# Designing a minibinder against a DUF968 protein

A tryptophan in a loop is the landmark of this site on a DUF968 domain-containing protein from Enterobacteriaceae. Nearby lie histidines and a helix bearing both phenylalanines and charged side chains. Every structure and binding verdict here is computed, and none is measured.

Target: KTVVSIAVDPESPESFMRRPKRCRWVNEKYTRWVKTQPCACCGKPADDPHHLIGHGQGGMGTKSHDIFTLPLCREHHNELHADPLAFEKKYGSQIELIFRFLDHAFATGVLG

Starting minibinder, 77 residues: EEEEEEEDEEEFDSDEQAQMDIAADALMMLSKYKANKGVGKGRVKRRIRRFLRKAERKGFNKYLIAILKRILKIIDQ

Folding the sequences together gives this model.
């Protein structure tokens, strides 16, 4: 149950799932794979997967679908947390980077 | 712009939030489709096609459009 490609949060069954936009996508297998990928900014080994921050997270309650993660090295991970707006001006929005990364994940067969 | 006040009337989201919602919904639908061994194929395809039409009409991110197309292809296999 904890090892599913895409899973609804198992500790909040019907009450959480009744709000599709709030259903959290949880996939430890995917995030483990993300951790093996090179930094999206520079190609150096990634640190822990970075979950999307900002971008409408304020009112959502559960902000982290595991699909909204990026591999970032420690340097770029820290840069993003220090000043997300400056980071996004320099490297592109987190969301654009995430969609590009998701496209990569499909191309390799990890998703699909 | 003021994402929360306008969002209450038409959702809390801008085009950016709509793109994130589409991606999350599409991937969750694909995962459930595969977990259920292809049950609901027609319903899933219709929903993904609707997402794709909206994304193309609004000029959403090209990688989002690409992953929606990949999902349709996977479902058709």
């Amino acid at each position: 149950k904890t090892v599913v490609s895409i899973a609804v949060d198992p500790e909040s069954p019907e009450s959480f799932m009744r709000r599709p936009k709030r259903c959290r996508w949880v996939n430890e297998k995917y995030t483990r794979w993300v951790k093996t990928q090179p930094c999206a900014c520079c190609g150096k080994p990634a640190d822990d997967p970075h979950h999307l921050i900002g971008h409408g997270q304020g009112g959502m309650g559960t902000k982290s679908h595991d699909i909204f993660t990026l591999p970032l090295c420690r340097e770029h991970h820290n840069e993003l947390h220090a000043d997300p707006l400056a980071f996004e001006k320099k490297y592109g929005s987190q969301i654009e980077l995430i969609f590009r990364f998701l496209d990569h994940a499909f191309a390799t067969g990890v998703l699909g | 712009e003021e994402e929360e006040e306008e969002e209450d009337e038409e959702e809390f989201d801008s085009d950016e939030q709509a793109q994130m919602d589409i991606a999350a919904d599409a991937l969750m639908m694909l995962s459930k489709y595969k977990a259920n061994k292809g049950v609901g194929k027609g319903r899933v395809k219709r929903r993904i096609r609707r997402f794709l039409r909206k994304a193309e009409r609004k000029g959403f991110n090209k990688y989002l459009i690409a992953i929606l197309k990949r999902i349709l292809k996977i479902i058709d296999q």

The binder presents helices 1 and 3 to the site. Each mutant is made from the incumbent, the best design so far, and compared with it. Residues belong to the binder unless labelled as the target's.

## 1. Q19E+D25E+K34H

The predicted effect is neutral, so the incumbent stays. In helix 1, E19 still lies against target F99, H34 keeps the hydrogen bond to the backbone of target G112, and position 25 still has no steady partner.

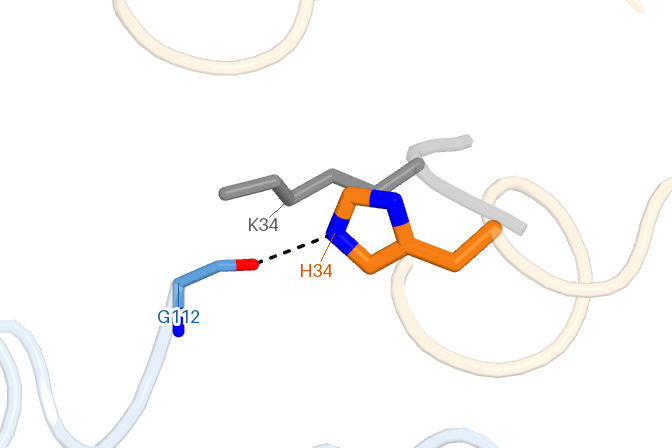
K34H beside target G112, with the old side chain gray, the new one orange and the target blue. Each close-up shows one of several predicted models, with close polar atoms joined by dashes; some don't hold up in repeat predictions, and the text doesn't count them.

## 2. S31Q+N61S+A66R

This mutant also has a neutral predicted effect and is set aside. Q31 hydrogen-bonds to target W25, loop residue S61 to target E96, and R66 in helix 3 forms a salt bridge with target D103. Exposed polar bonds compete with water, which may explain the lack of gain.

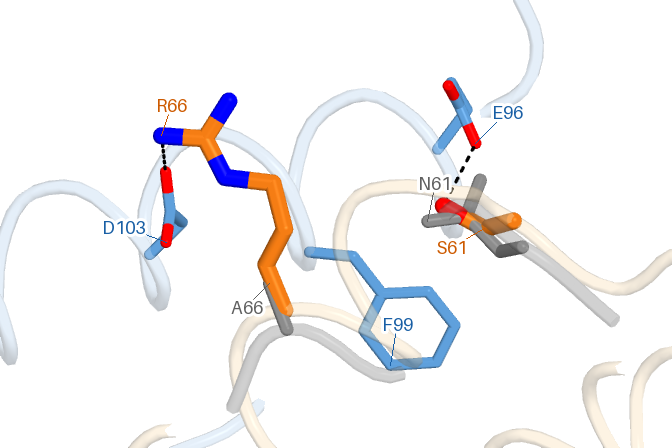
N61S and A66R with target E96, F99 and D103.

## 3. E16G+L64K+R70Y

The predicted effect is strongly negative, and the incumbent stands. No reliable pose emerges. In the incumbent, E16 hydrogen-bonds to target H55, L64 covers target F99, and R70 pairs with target D103. The swaps remove or alter all this chemistry at once, so blame cannot be apportioned.

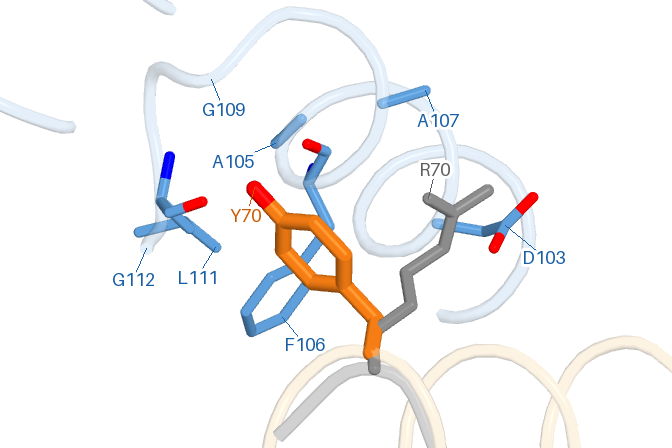
R70Y laid onto the earlier pose, near target D103, F106 and A107.

## 4. F12D+I67E+R70K

These swaps are dropped, with a negative predicted effect. I67 rests on target L102, D103 and F106, whereas E67 brings like charge close to target D103, a plausible source of repulsion. K70 keeps the salt bridge but leaves target F106 and A107. Loop position 12 loses only a faint contact.

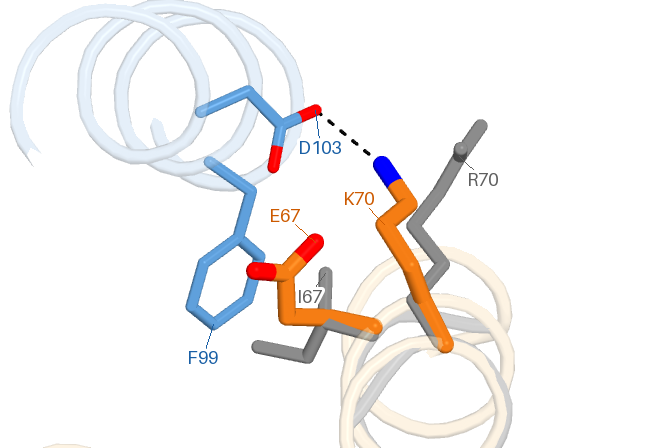
I67E and R70K near target F99 and D103, with the old binder laid onto the new pose.

## 5. D21E+S31V+K34L

Here the predicted effect is neutral, and nothing carries forward. Position 21 remains unpartnered, and V31 only brushes target W25 and its surroundings. L34 gives up the hydrogen bond to target G112, suggesting that this bond is dispensable.

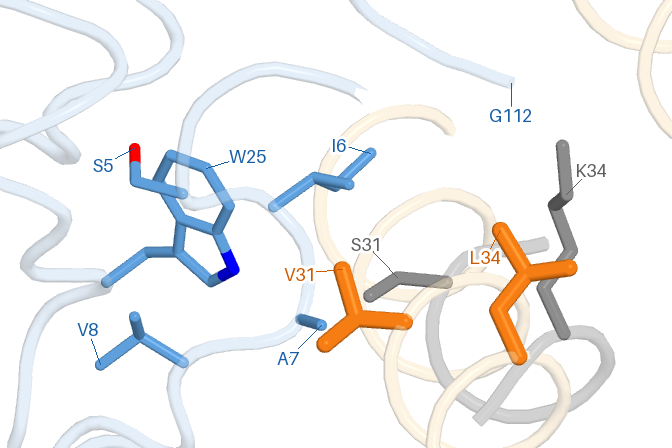
S31V and K34L with target I6, V8, W25 and G112.

## 6. F12T+L27I+K34I

With another neutral predicted effect, the incumbent remains. In helix 1, I27 preserves leucine's nonpolar contacts with target I67 and F106 and adds target L102. I34 touches target G112 without hydrogen bonding, and T12 has no steady partner.

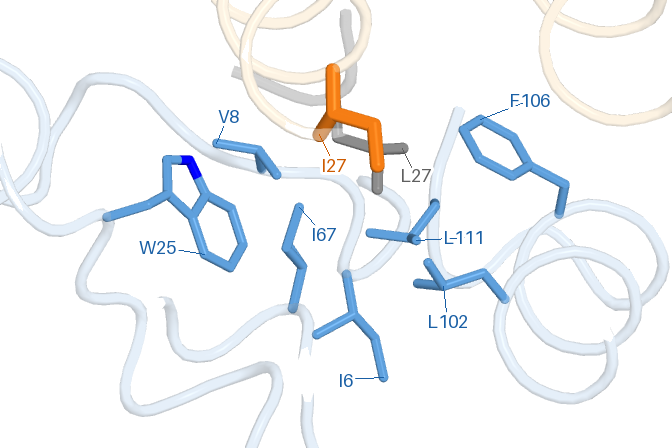
L27I among target W25, I67, L102 and F106.

## 7. Q19M+M20L+M28F

The predicted effect is positive, and this mutant becomes the incumbent. M19 offers target F99 a less polar neighbor. L20 retains target F68 and I95 while also reaching target L52 and Q57. F28 stays against target W25 and trades target C23 for target I6 and V8. Better nonpolar burial along helix 1 is a likely explanation, though no single swap can claim it.

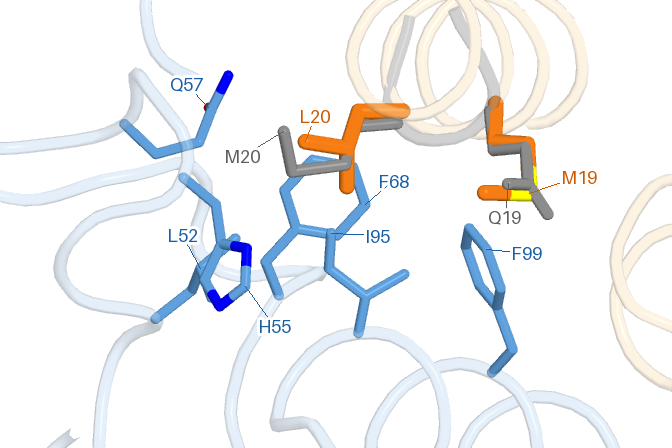
M20L and Q19M with target L52, Q57, F68, I95 and F99.

## 8. L30F+R70K+I71K

A strongly negative predicted effect rules this mutant out. F30 and K71 still meet target F106, but K71 puts a charged side chain where isoleucine suited the aromatic ring. K70 again keeps target D103 while leaving target F106 and A107. The pose shifts, and M19 loses target F99. Poorer nonpolar cover for target F106 may be the cause.

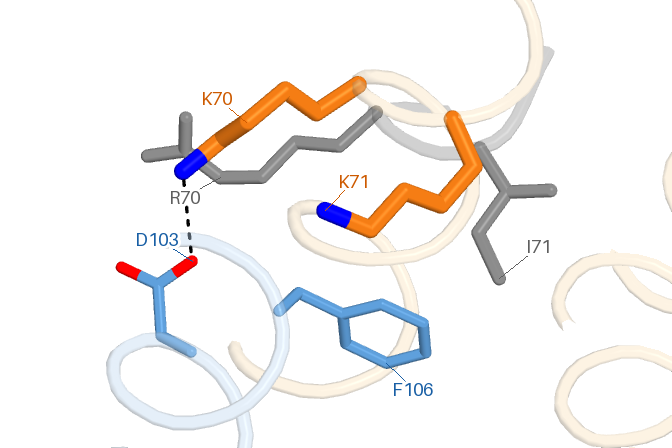
R70K and I71K near target D103 and F106, with the old binder laid onto the new pose.

## 9. A24L+L27A+A66R

These swaps have a positive predicted effect and pass into a new incumbent. A24 only grazes target W25, H65, I67 and F68, while L24 nestles against them. One turn along, A27 gives up target I67, L102 and F106 but keeps target W25. R66 pairs with target D103, as in neutral mutant 2, so moving bulk from position 27 to 24 seems the likelier source of the gain.

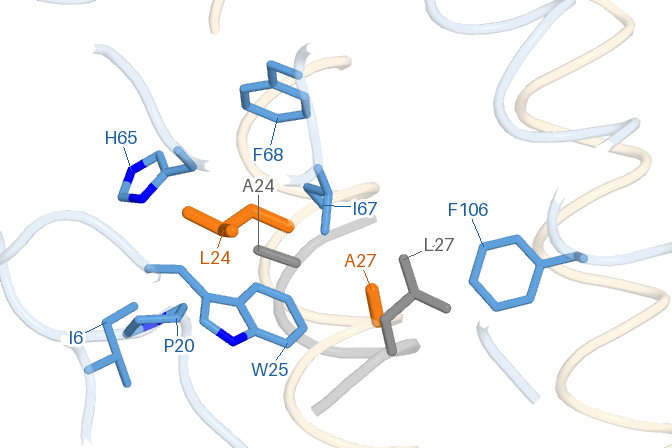
A24L and L27A with target W25, H65, I67, F68 and F106.

## 10. Q17N+D25W+N36V

The predicted effect is negative, and the incumbent holds. The shorter N17 loses the hydrogen bond to target Q57. The binder's new W25 meets target R19 and bonds to the backbone of target F16, while V36 reaches target P13. Meanwhile L24 loses target I67 and F68, so peripheral gains may come at the center's expense.

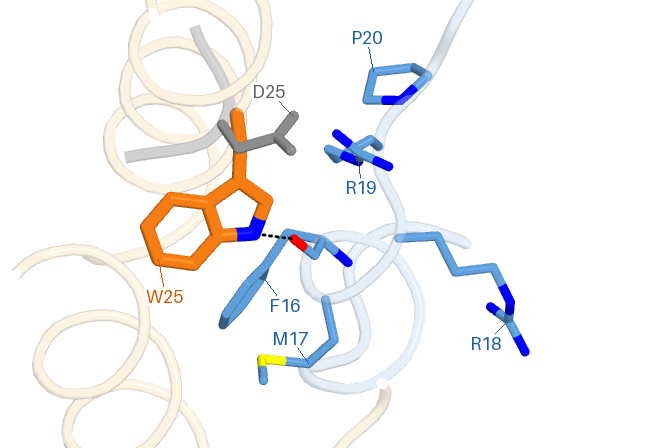
D25W beside target F16, R19 and P20.

## 11. E9A+D21N+S31Q

This mutant takes over as incumbent, with a positive predicted effect. A9, in a loop, has no steady partner. N21 trades a salt bridge with target R19 for contact with target R22, and Q31 merely skims target W25. These contacts do not explain the gain, although the shifted pose brings L30 and I74 back against target F106.

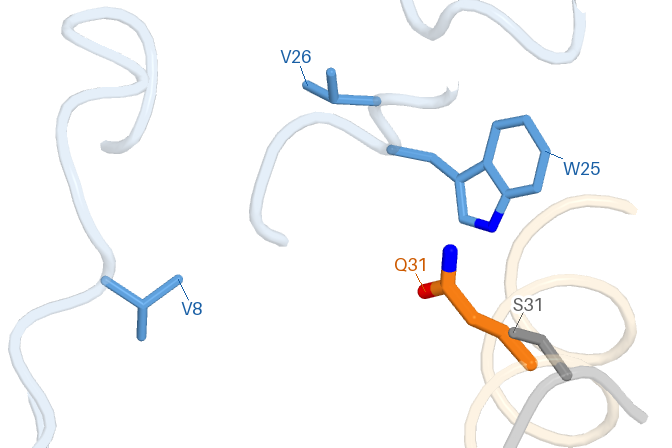
S31Q near target V8, W25 and V26.

## 12. E7D+E16G+L24Q

The predicted effect is strongly negative, so the incumbent is kept. Q24 hydrogen-bonds to target H65 but loses target R22 and W25, suggesting a poor exchange for leucine's nonpolar fit. G16 forfeits the bond to target H55 and may also weaken helix 1. Position 7 loses only a glancing contact.

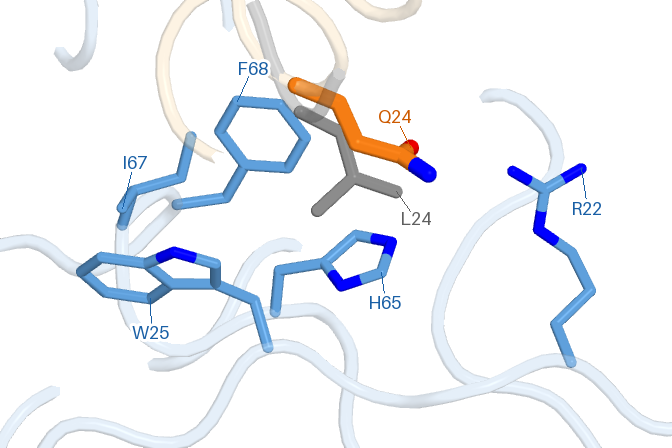
L24Q among target R22, W25, H65 and F68.

## 13. A23V+A27K+I67F

Enlarging these side chains has a strongly negative predicted effect, and none is retained. V23 still meets target F68 and F99, and K27 still meets target W25 and I67, now bringing charge to a nonpolar patch. F67 keeps target F106 but loses target F99, L102 and D103. Crowding is a reasonable inference.

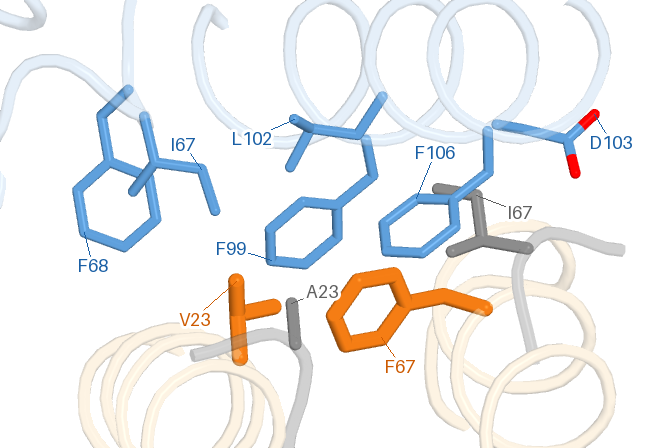
A23V and I67F with target F68, F99, L102, D103 and F106.

## 14. D8N+L20D+K34L

The incumbent survives, as the predicted effect is strongly negative. The mutant finds no dependable pose. D8 has no steady partner, and K34L is tolerated in mutant 5. Suspicion therefore falls on D20, a carboxylate where leucine sits among target L52, F68 and I95.

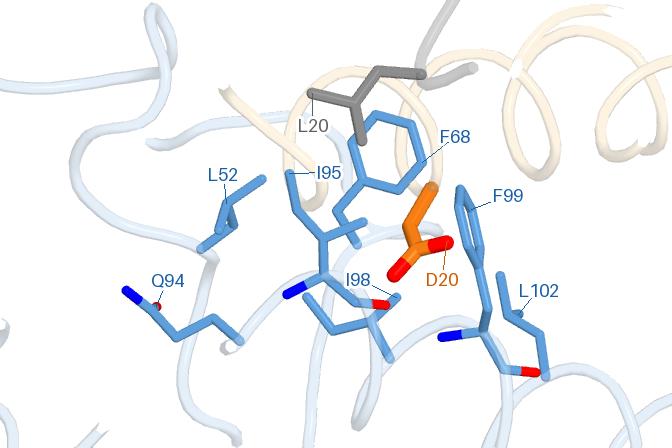
L20D laid onto the earlier pose, among target L52, F68, I95 and F99.

## 15. D8K+A27R+I74E

For this mutant the predicted effect is negative, and it is discarded. R27 leaves target W25, reaches target F106 and bonds to the backbone of target L111. In helix 3, E74 loses isoleucine's contact with target F106, and K8 finds no partner. Adding charge around this nonpolar surface probably costs more than the new bond returns.

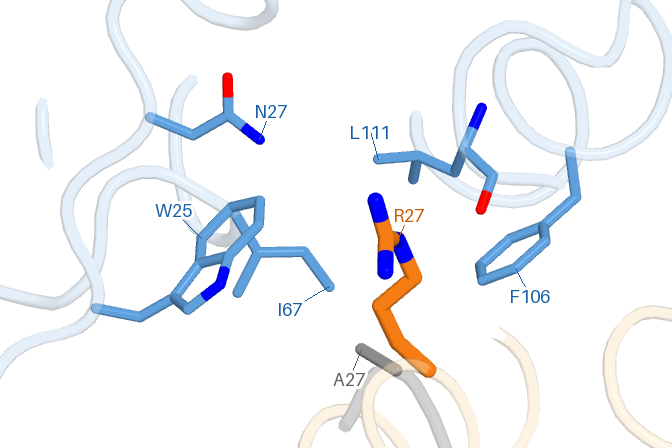
A27R with target W25, I67, F106 and L111.

## 16. L20F+D25E+I67V

A negative predicted effect leaves the incumbent in place. F20 keeps leucine's partners and adds target F99, which the smaller V67 loses. E25 drops the salt bridge that D25 now makes with target R22. Either loss, or a tight fit for F20, could be responsible.

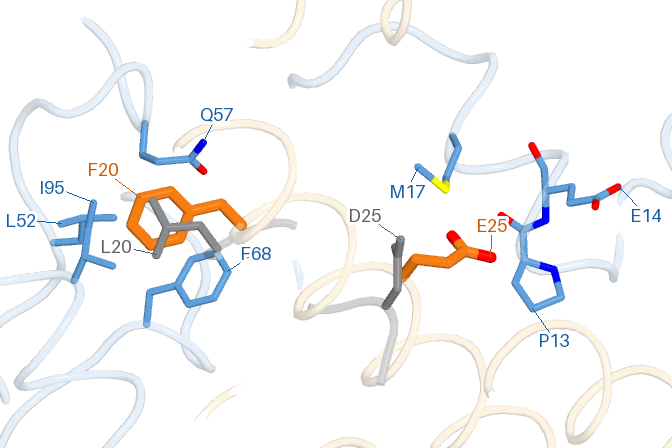
L20F and D25E with target L52, Q57, F68 and I95.

## The best design and its lessons

Mutant 11 is the best overall, with a confidently modelled interface and far better predicted binding than the start. It carries E9A+Q19M+M20L+D21N+A24L+L27A+M28F+S31Q+A66R.

Final sequence: EEEEEEEDAEEFDSDEQAMLNIALDAAFMLQKYKANKGVGKGRVKRRIRRFLRKAERKGFNKYLIRILKRILKIIDQ

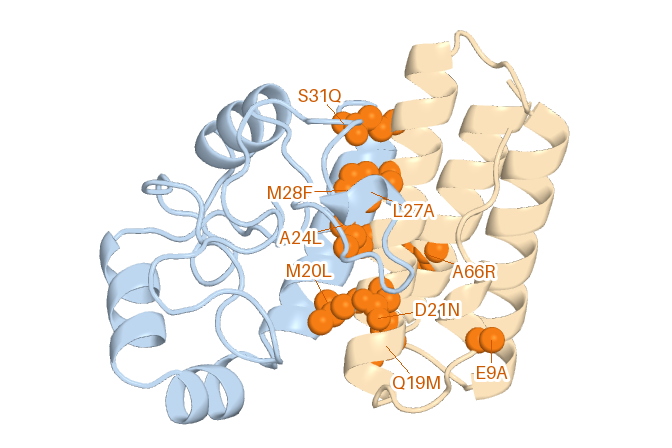
The final complex, with the target pale blue, the binder pale orange and side chains that differ from the start as orange spheres.

Because swaps come in groups, preferences at single positions remain inferences. On helix 1, the predictions favor leucine at 20 against target L52, F68 and I95, and leucine at 24 against target W25, H65 and F68, flanked by alanines at 23 and 27. M19 and F28 extend this nonpolar face.

On helix 3, they favor L64 against target F99, with isoleucines at 67, 71 and 74 around target F106. Polar support comes from E16 at target H55, D25 at target R22, and R66 and R70 at target D103. Position 34 is permissive.

The predictions argue against glycine at 16, charge at 20, 27, 64, 67, 71 or 74, and replacing I67, R70 or L24. Above all, they disfavor trading nonpolar contact for an extra hydrogen bond.